# Side-chain replacements in a minibinder against 3-dehydroquinate synthase

The target is 3-dehydroquinate synthase from Eubacteriales, an enzyme of the shikimate pathway. The binding site combines helices and loops, with exposed nonpolar side chains alongside charged ones.

Target sequence: MQLTVNTSKPYEIIIERGCLDELGGRCAALFSAGAKAAVISDSNVFPIYGERAMASLREAGFAPSSFVFPAGEGSKQLSTVGDMLGFLAQQGLTRSDFLVALGGGVTGDMAGFAAACYLRGVSFVQVPTSLLAQVDSSVGGKTAVDLPQGKNLAGAFHQPALVLIDPDTLGTLPPLFFSDGMGEVIKYGCIRSRALFDTLRDAADLTPQMESILFSCVDCKREIVEHDEFDTGERMVLNFGHTLGHALEKAHSYTGLTHGAAVGIGMVLMAHLGEHMGLTEAGTTEQIASLLEKYGLPVSDSTPLDQIVEATALDKKGLGGDLRIVLLRTIGDSFVHRLPRAEFARLCREAFAEWEGR

Starting minibinder, 87 residues: GSSSSSSSRRLSPEARKIAQEMRRLFVRLQKLLEEGDPDNDEEIDEILAELEELLDELEEATGNNPRYNNYARMYRQYLEMVREYRR

Backbone model:
């Protein structure tokens, strides 16, 4: 399956089992014969897929090299990108050459940022190997590293030339990280696709449908991003569950609760808030909670909810004391709701007093 | 009457506590494996044993409900892979 992302710099997304072995052939349609290809990967992914990627590029007539960094969020730093840039210069990459991001979201974000910086912009190809990266990082052109002051604070908008999604790479993904990615898959069902939500609810095994599930997620995000490429408005529905989810994630120091788990709990809380406000169809919260538990995600956390609400309500984003939140009318139908921060805090205290981690 | 097709759509409080502990241990296990420090080998072996017990407890607490078995099976297969790699 494939689709075109029609942003300021259009590119193709390919979703096909076994397509990792076609990396070289697909790149040959985009880059000159003999071009250098810097494969960027981490210490977990490169031993599994690195030589397949290198061999495919070599067979297509490219000159591949590899930069492998230590796996984990700890590497997502400016210094690592600096080392990448030094490597690219040492290998002699020019504007006719390209990077290949082979790995999860950390790899894609850093390699994309290096590509944005090197020679003020060179092409790169994304080969996402985690579920989260396949459905989330493949669209939007955001790149980032962390600063001591917070996550994802330094980066650039830089679109890939190609995204190559091989669902077979999910077969080596640790189950914790598969469930983590399912948090975002369920979010796409909630915000845009009742059909996707129902598929996830009814499936006994996702494997036969994985290409179409991935396509549904990517197509959903593509449609939203094409209407708001630089994240200035309507793209905000992608943050369903993230308003409270980020505060939960931070309360666990970003290590004790995975992103998808935190977002999952955040989606339950926001659906419940929406039902309390009379804006969300009754029964929506239970449907979301049931689906999260089916895929091994938590629906509650022991952190006191008043602490999470207070942290969220004090977030100053420069909107005159107002907060914008994402709610559902029904599963598949989301909207942005604007209200005073004090009102948000009050409604949450009311709504969450009735909800005891159901 | 009871409905066999109703397959509890929610985990019981008992099953939820088991699942929460499993997630905590899997997060810890993943961190230790990424570190690659041989000094962690005993802790890793203890976590693997605890996770196997918790998976058994989860299946029992859910009444072997097939709704939850697919991802329990994924976790068992992963634990076996980790043990084989480490031998």
């Amino acid at each position: 399956m494939q689709l075109t992302v029609n942003t300021s710099k259009p590119y193709e997304i390919i979703i096909e089992r076994g397509c990792l072995d076609e990396l070289g052939g697909r790149c040959a349609a985009l880059f000159s014969a003999g071009a250098k290809a810097a494969v960027i990967s981490d210490s977990n992914v490169f031993p599994i897929y690195g030589e397949r990627a290198m061999a495919s590029l070599r067979e297509a007539g490219f000159a591949p090299s590899s930069f492998v960094f230590p796996a984990g969020e700890g590497s997502k730093q400016l210094s690592t990108v600096g080392d990448m840039l030094g490597f690219l210069a040492q290998q002699g990459l020019t504007r006719s050459d390209f990077l290949v991001a082979l790995g999860g979201g950390v790899t894609g974000d850093m390699a994309g940022f290096a590509a944005a910086c090197y020679l003020r912009g060179v092409s790169f190809v994304q080969v996402p190997t985690s579920l989260l990266a396949q459905v989330d990082s493949s669209v939007g052109g955001k790149t980032a590293v962390d600063l001591p002051q917070g996550k994802n604070l330094a980066g650039a908008f830089h679109q890939p030339a190609l995204v190559l999604i091989d669902p077979d790479t999910l077969g080596t993904l640790p189950p914790l990280f598969f469930s983590d990615g399912m948090g975002e898959v369920i979010k796409y069902g909630c915000i845009r696709s009742r059909a996707l939500f129902d598929t996830l609810r009814d499936a006994a095994d996702l494997t036969p449908q994985m290409e179409s599930i991935l396509f549904s997620c990517v197509d959903c995000k593509r449609e939203i991003v094409e209407h708001d490429e630089f994240d200035t408005g309507e793209r905000m529905v992608l943050n369903f569950g993230h308003t409270l989810g980020h505060a939960l994630e931070k309360a666990h120091s970003y290590t004790g609760l995975t992103h998808g788990a935190a977002v999952g709990i955040g989606m339950v809380l926001m659906a419940h808030l929406g039902e309390h406000m009379g804006l969300t169809e009754a029964g929506t919260t239970e449907q979301i909670a049931s689906l999260l538990e089916k895929y091994g995600l938590p629906v509650s956390d022991s952190t006191p909810l008043d602490q999470i609400v207070e942290a969220t309500a004090l977030d100053k984003k420069g909107l005159g004391g107002d907060l914008r939140i994402v709610l559902l009318r029904t599963i598949g139908d989301s909207f942005v709701h604007r209200l005073p921060r004090a009102e948000f805090a009050r409604l949450c205290r009311e709504a969450f007093a009735e909800w005891e981690g159901r | 009457g009871s409905s066999s097709s109703s397959s509890s759509r929610r985990l019981s409080p008992e099953a939820r506590k088991i699942a929460q502990e499993m997630r905590r241990l899997f997060v810890r296990l993943q961190k230790l494996l990424e570190e690659g420090d041989p000094d962690n080998d005993e802790e890793i072996d203890e976590i693997l044993a605890e996770l196997e017990e918790l998976l058994d407890e989860l299946e029992e607490a859910t009444g072997n409900n097939p709704r939850y078995n697919n991802y329990a099976r994924m976790y068992r297969q992963y634990l076996e892979m980790v043990r084989e790699y480490r031998r």

None of these binders has been made or assayed, and all structures and binding effects are computed. Initially, binder helices 1 and 3 cover target Pro174 to Phe178, while arginines in helix 1 and the preceding loop pair with target Glu286 and Glu293. Each design is compared with the parent sequence, the best one up to that point.

## Design 1: Arg23 to Val

Replacing Arg23 with Val in helix 1 is expected to reduce affinity. The arginine hydrogen-bonds to target Thr258 and the Gly296 backbone and lies against Pro298. Valine, short and nonpolar, only grazes target Leu176 and Gly296, suggesting that this position needs reach. The replacement is discarded.

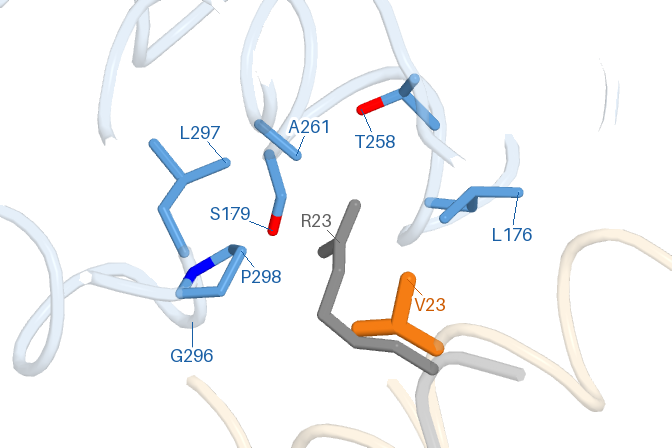
Arg23 to Val near target Thr258, Gly296 and Pro298, with the old side chain gray, the new one orange and target residues blue. Here and below, any dashes link polar atoms that lie close in one sampled model; the text goes by what most predictions agree on, which may be fewer bonds.

## Design 2: Arg16 to His

Changing Arg16 to His, also in helix 1, is expected to reduce affinity. Arginine forms a salt bridge with target Glu293 and a hydrogen bond to the Gly357 backbone. The shorter, mostly neutral histidine keeps neither, and binder Arg10 also loses its bond to the target Arg358 backbone. Arg16 stays.

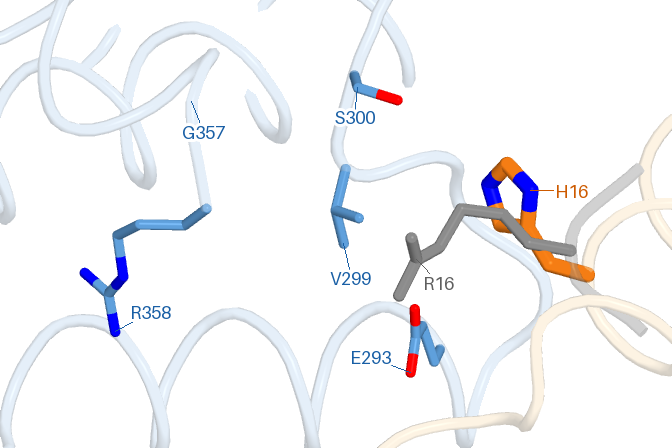
Arg16 to His beside target Glu293, Ser300 and Gly357.

## Design 3: Phe26 to Tyr, Tyr75 to Val

Together, Phe26 to Tyr and Tyr75 to Val are expected to reduce affinity. In helix 1, Tyr26 keeps target Leu176 and adds Pro175; in helix 3, Val75 still meets Pro175. Binder Gln20 and Arg23 gain hydrogen bonds to target Ser300 and Ser179, respectively, while binder Arg10 loses its bond to Arg358. These contacts do not explain the decline, and the pair is dropped.

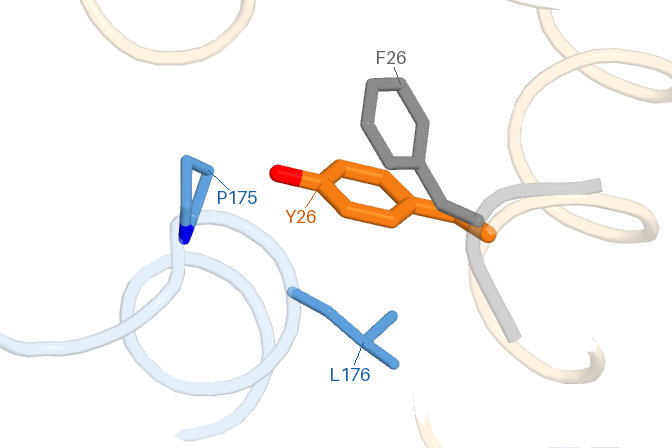
Phe26 to Tyr next to target Pro175 and Leu176.

## Design 4: Arg9 to Asn, Arg16 to Asp, Arg23 to Glu

The combination of Arg9 to Asn, Arg16 to Asp and Arg23 to Glu is expected to reduce affinity sharply. The binder can no longer be placed reliably, so its new contacts are unknown. In the parent's arrangement, Asp16 would face target Glu293 with a like charge, and Glu23 could not donate a hydrogen bond to the target Gly296 carbonyl. Either might contribute, and the parent sequence stands.

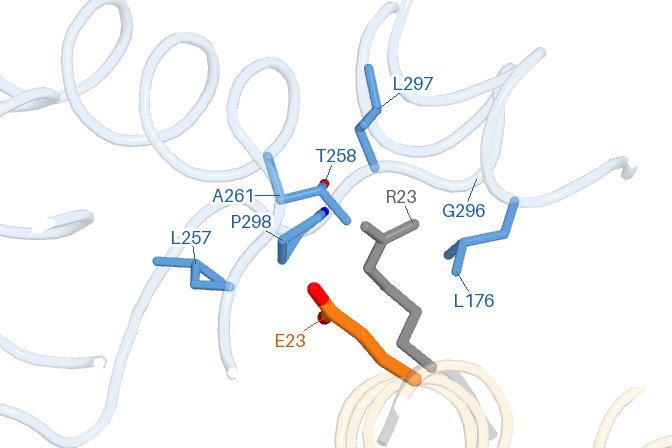
Arg23 to Glu, laid onto the parent's pose, near target Thr258, Gly296 and Pro298.

## Design 5: Arg9 to Asn, Gln20 to Ala, Glu34 to Arg

Arg9 to Asn, Gln20 to Ala and Glu34 to Arg are jointly expected to reduce affinity. Loop residue 9 keeps its backbone hydrogen bond to target Ser290. In helix 1, Ala20 gives up a faint contact with target Ser300, and Arg34 trades marginal contacts with target Asn44 and Phe177 for packing against Ala71. No clear cause emerges, and none of the replacements is kept.

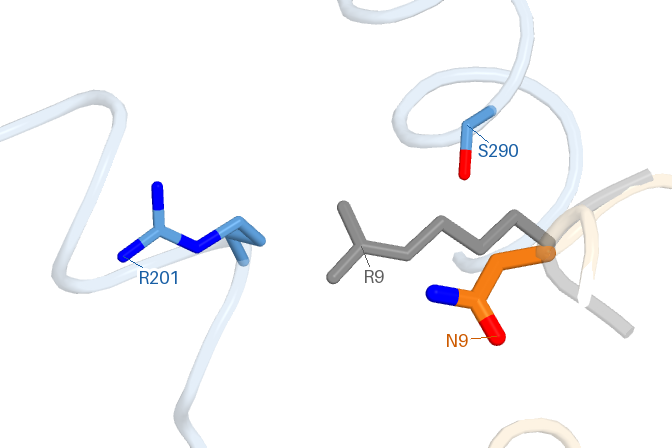
Arg9 to Asn near target Arg201 and Ser290.

## Design 6: Val27 to Phe

Val27 to Phe is expected to enhance affinity. From helix 1, valine reaches only target Leu176, whereas the ring also covers Thr255 and Gly256 in a neighboring loop. The added packing appears to outweigh the loss of hydrogen bonds from binder Arg10 and Arg23 to target Arg358 and Thr258, respectively. This design becomes the parent sequence.

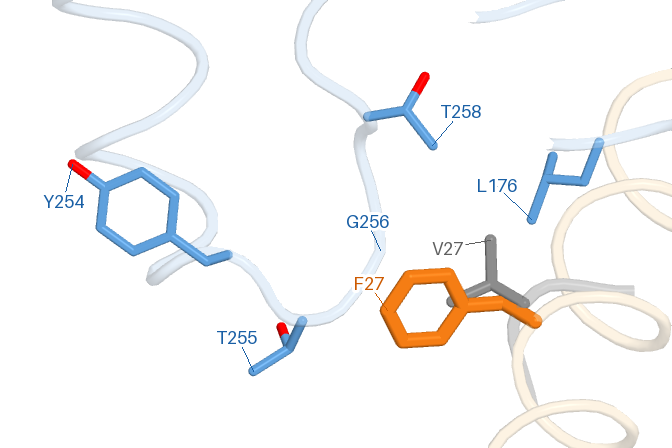
Val27 to Phe beside target Leu176, Thr255 and Gly256.

## Design 7: Arg67 to Tyr, Tyr68 to Phe, Met81 to Arg

In helix 3, Arg67 to Tyr, Tyr68 to Phe and Met81 to Arg are together expected to enhance affinity. Tyr67 preserves hydrogen bonding to target Ser290 and packing on Lys294, while removing a positive charge near that lysine. Phe68 extends its packing from target Lys294 to Glu293, and Arg81, like the methionine, only skims the region around target Thr172. Relief of repulsion is plausible, although no replacement is isolated. All three are carried forward.

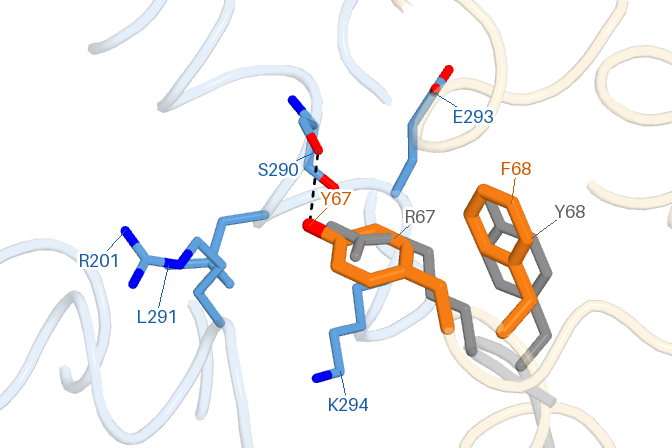
Arg67 to Tyr and Tyr68 to Phe around target Ser290, Glu293 and Lys294.

## Design 8: Phe27 to Gln, Tyr75 to Asn

With Phe27 to Gln and Tyr75 to Asn, affinity is expected to stay about the same. Gln27 retains target Leu176 but leaves Thr255 and Gly256, and Asn75 still contacts target Pro175. Binder Tyr71 gains packing on target Tyr295, while binder Gln30 loses Pro174. A ring at position 27 thus seems dispensable in this combination. The parent sequence is retained.

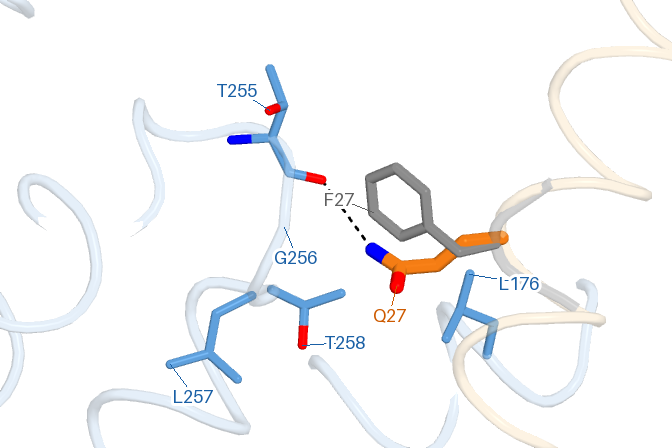
Phe27 to Gln near target Leu176, Thr255 and Gly256.

## Design 9: Phe27 to Leu, Arg73 to Tyr

Phe27 to Leu with Arg73 to Tyr is expected to leave affinity essentially unchanged. Leucine covers target Leu176 and Gly256, much of the ring's footprint. In helix 3, Tyr73 loses only a glancing contact with target Ala204 and Asp205. Neither replacement is adopted.

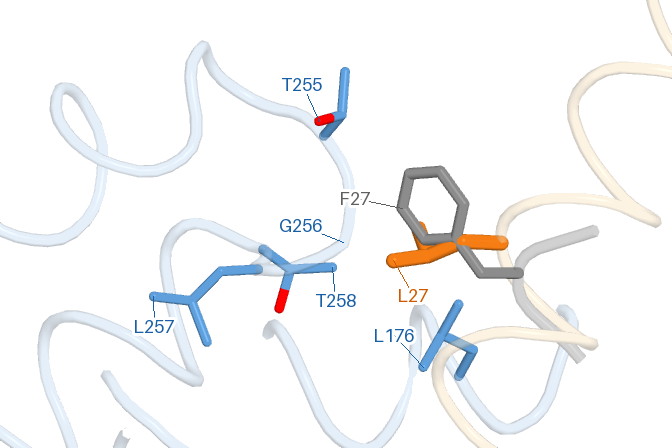
Phe27 to Leu against target Leu176 and Gly256, with Thr255 nearby.

## Design 10: Gln30 to Arg, Tyr71 to Lys

Pairing Gln30 to Arg with Tyr71 to Lys is expected to reduce affinity substantially. In helix 1, Arg30 keeps target Phe177 but exchanges Pro174 for Leu176. In helix 3, Lys71 loses the tyrosine's packing on target Gly296 and sits loosely near Lys294, where its charge may be unfavorable. The binder shifts, making some new packing but breaking the hydrogen bonds from its Arg9 and Tyr67 to target Ser290. The pair is discarded.

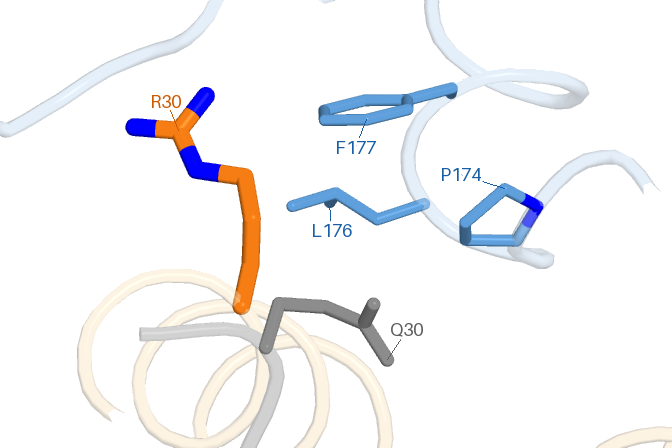
Gln30 to Arg beside target Pro174, Leu176 and Phe177.

## Design 11: Gln30 to Gly, Met74 to Tyr, Arg81 to Asn

Gln30 to Gly, Met74 to Tyr and Arg81 to Asn are collectively expected to reduce affinity. Gly30 abandons target Pro174 and Phe177 and may also destabilize helix 1. In helix 3, the flexible Met74 fits against target Pro175 and Phe178, whereas tyrosine only brushes Pro175 and Leu206. Asn81 makes no lasting contact. Lost packing is a likely cause, and the parent sequence stands.

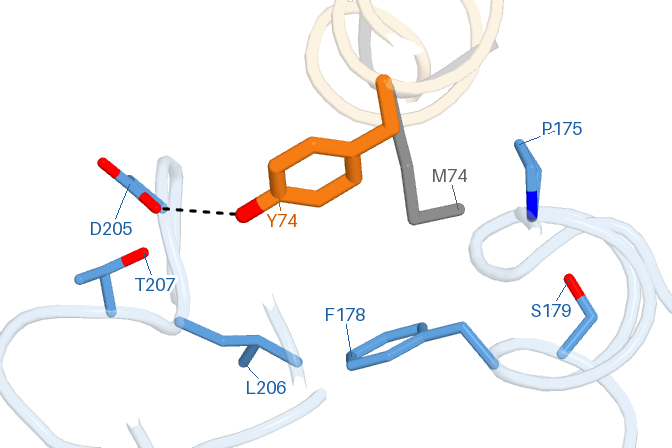
Met74 to Tyr near target Pro175, Phe178 and Leu206.

## Design 12: Asn70 to Phe, Tyr71 to Met

Asn70 to Phe and Tyr71 to Met, neighbors in helix 3, are expected to enhance affinity. Phe70 exchanges a hydrogen bond to the target Ala204 backbone for packing against Phe178, Asp205, Leu206 and Tyr295. Met71 moves from target Gly296 onto Phe178 and Tyr295. Burying this largely hydrophobic patch probably accounts for the gain, even though binder Gln30 loses target Pro174. Both replacements enter the parent sequence.

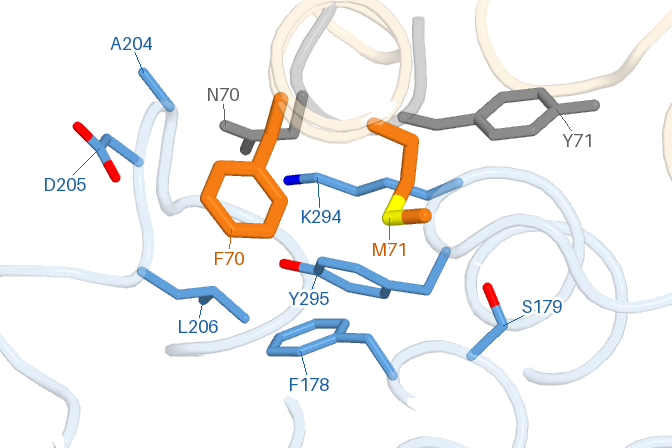
Asn70 to Phe and Tyr71 to Met against target Phe178, Asp205, Leu206 and Tyr295.

## Design 13: Tyr67 to Phe

Tyr67 to Phe is expected to have little effect on affinity. Hydrogen bonding to target Ser290 disappears with the hydroxyl, but the ring still rests on Ser290 and Lys294 and adds Arg201. The hydroxyl therefore appears optional. Tyr67 remains in the parent sequence.

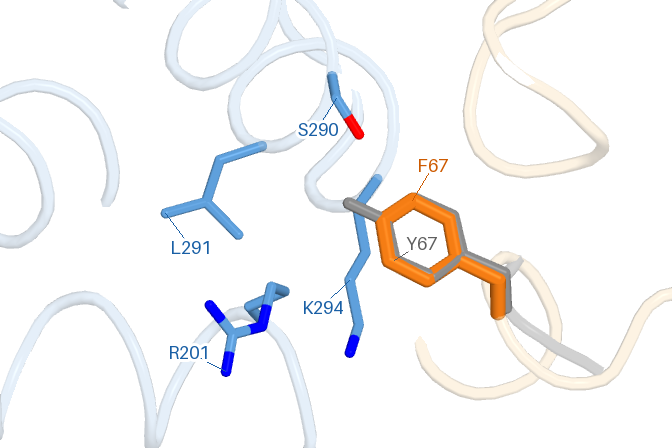
Tyr67 to Phe among target Arg201, Ser290 and Lys294.

## Design 14: Arg9 to Lys

No appreciable change in affinity is expected from Arg9 to Lys. Lysine keeps the loop's backbone hydrogen bond to target Ser290, while losing both the packing and the like-charge approach to target Arg201. These effects may cancel, and Arg9 is retained.

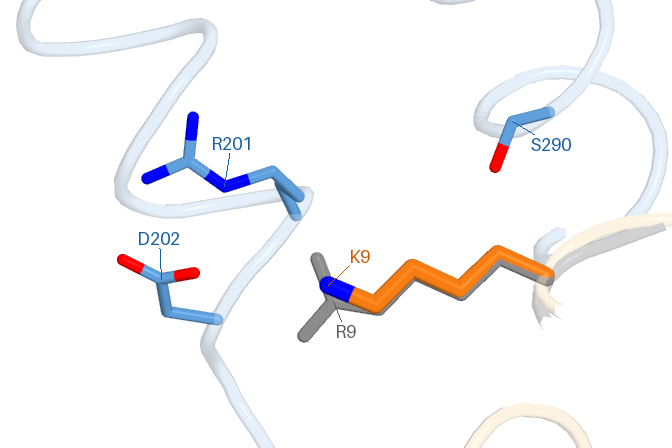
Arg9 to Lys near target Arg201 and Ser290.

## Design 15: Glu34 to Asp, Tyr78 to Phe

Glu34 to Asp and Tyr78 to Phe are expected to leave affinity much as it is. Either acid at position 34 hydrogen-bonds to target Asn44, and either ring at position 78, in helix 3, covers target Pro174 and Pro175. These conservative replacements are not carried forward.

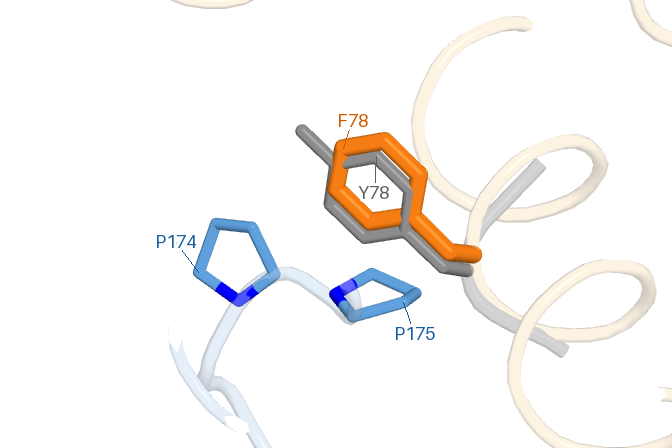
Tyr78 to Phe over target Pro174 and Pro175.

## Design 16: Arg16 to Leu, Phe27 to Tyr, Tyr67 to Leu

Combining Arg16 to Leu, Phe27 to Tyr and Tyr67 to Leu is expected to reduce affinity. Leu16 cannot form the salt bridge to target Glu293. Tyr27 keeps target Leu176 and swaps Thr255 for Gly256, while Leu67 keeps Lys294 but loses Ser290. Binder Phe68 also leaves target Glu293, although binder Arg81 gains Thr172. The missing salt bridge echoes design 2, but the other replacements may share responsibility. The set is discarded.

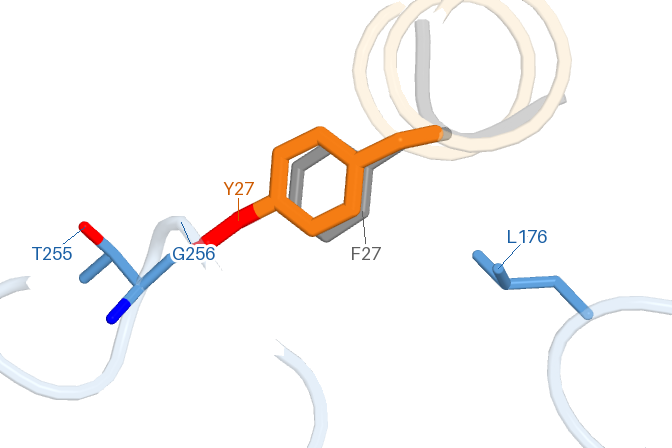
Phe27 to Tyr beside target Leu176, Thr255 and Gly256.

## What the predictions favor

Design 12 is the best overall, with a confidently modelled interface and much higher expected affinity than the starting binder. It carries Phe27, Tyr67, Phe68, Phe70, Met71 and Arg81.

Final sequence: GSSSSSSSRRLSPEARKIAQEMRRLFFRLQKLLEEGDPDNDEEIDEILAELEELLDELEEATGNNPYFNFMARMYRQYLERVREYRR

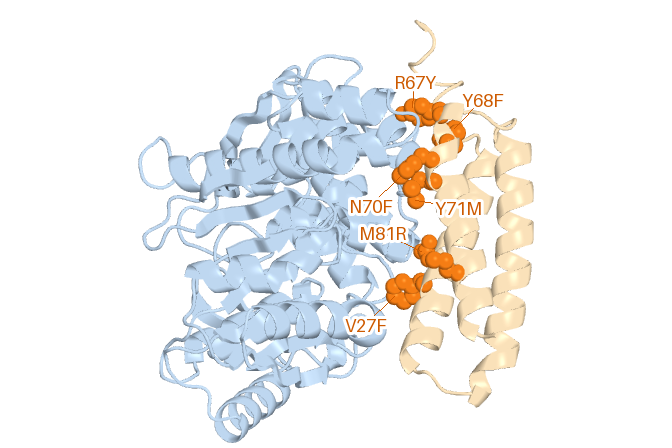
The final complex, with the target pale blue, the binder pale orange and side chains that differ from the start as orange spheres.

The predictions favor broad nonpolar coverage of the target. Binder Phe70 and Met71 together cover target Phe178 and Tyr295, while Met74 and a ring at 78 lie along target Pro174, Pro175 and Phe178. At binder position 27, over target Leu176, Phe improves on Val, and Leu or Gln appears tolerable in the combinations tried. Uncharged aromatic residues at binder positions 67 and 68 suit the surface around target Lys294, with no evident need for a hydroxyl.

At the polar edge, the models favor keeping binder Arg16 opposite target Glu293 and the long Arg23 against target Pro298. Binder Arg10, never varied, also pairs with target Glu286 and Glu293. The changes to avoid are His at 16 and Val at 23. On the less certain evidence of combined replacements, the predictions also disfavor acids at those positions, Leu at 16, Lys at 71, Arg or Gly at 30, and Tyr at 74.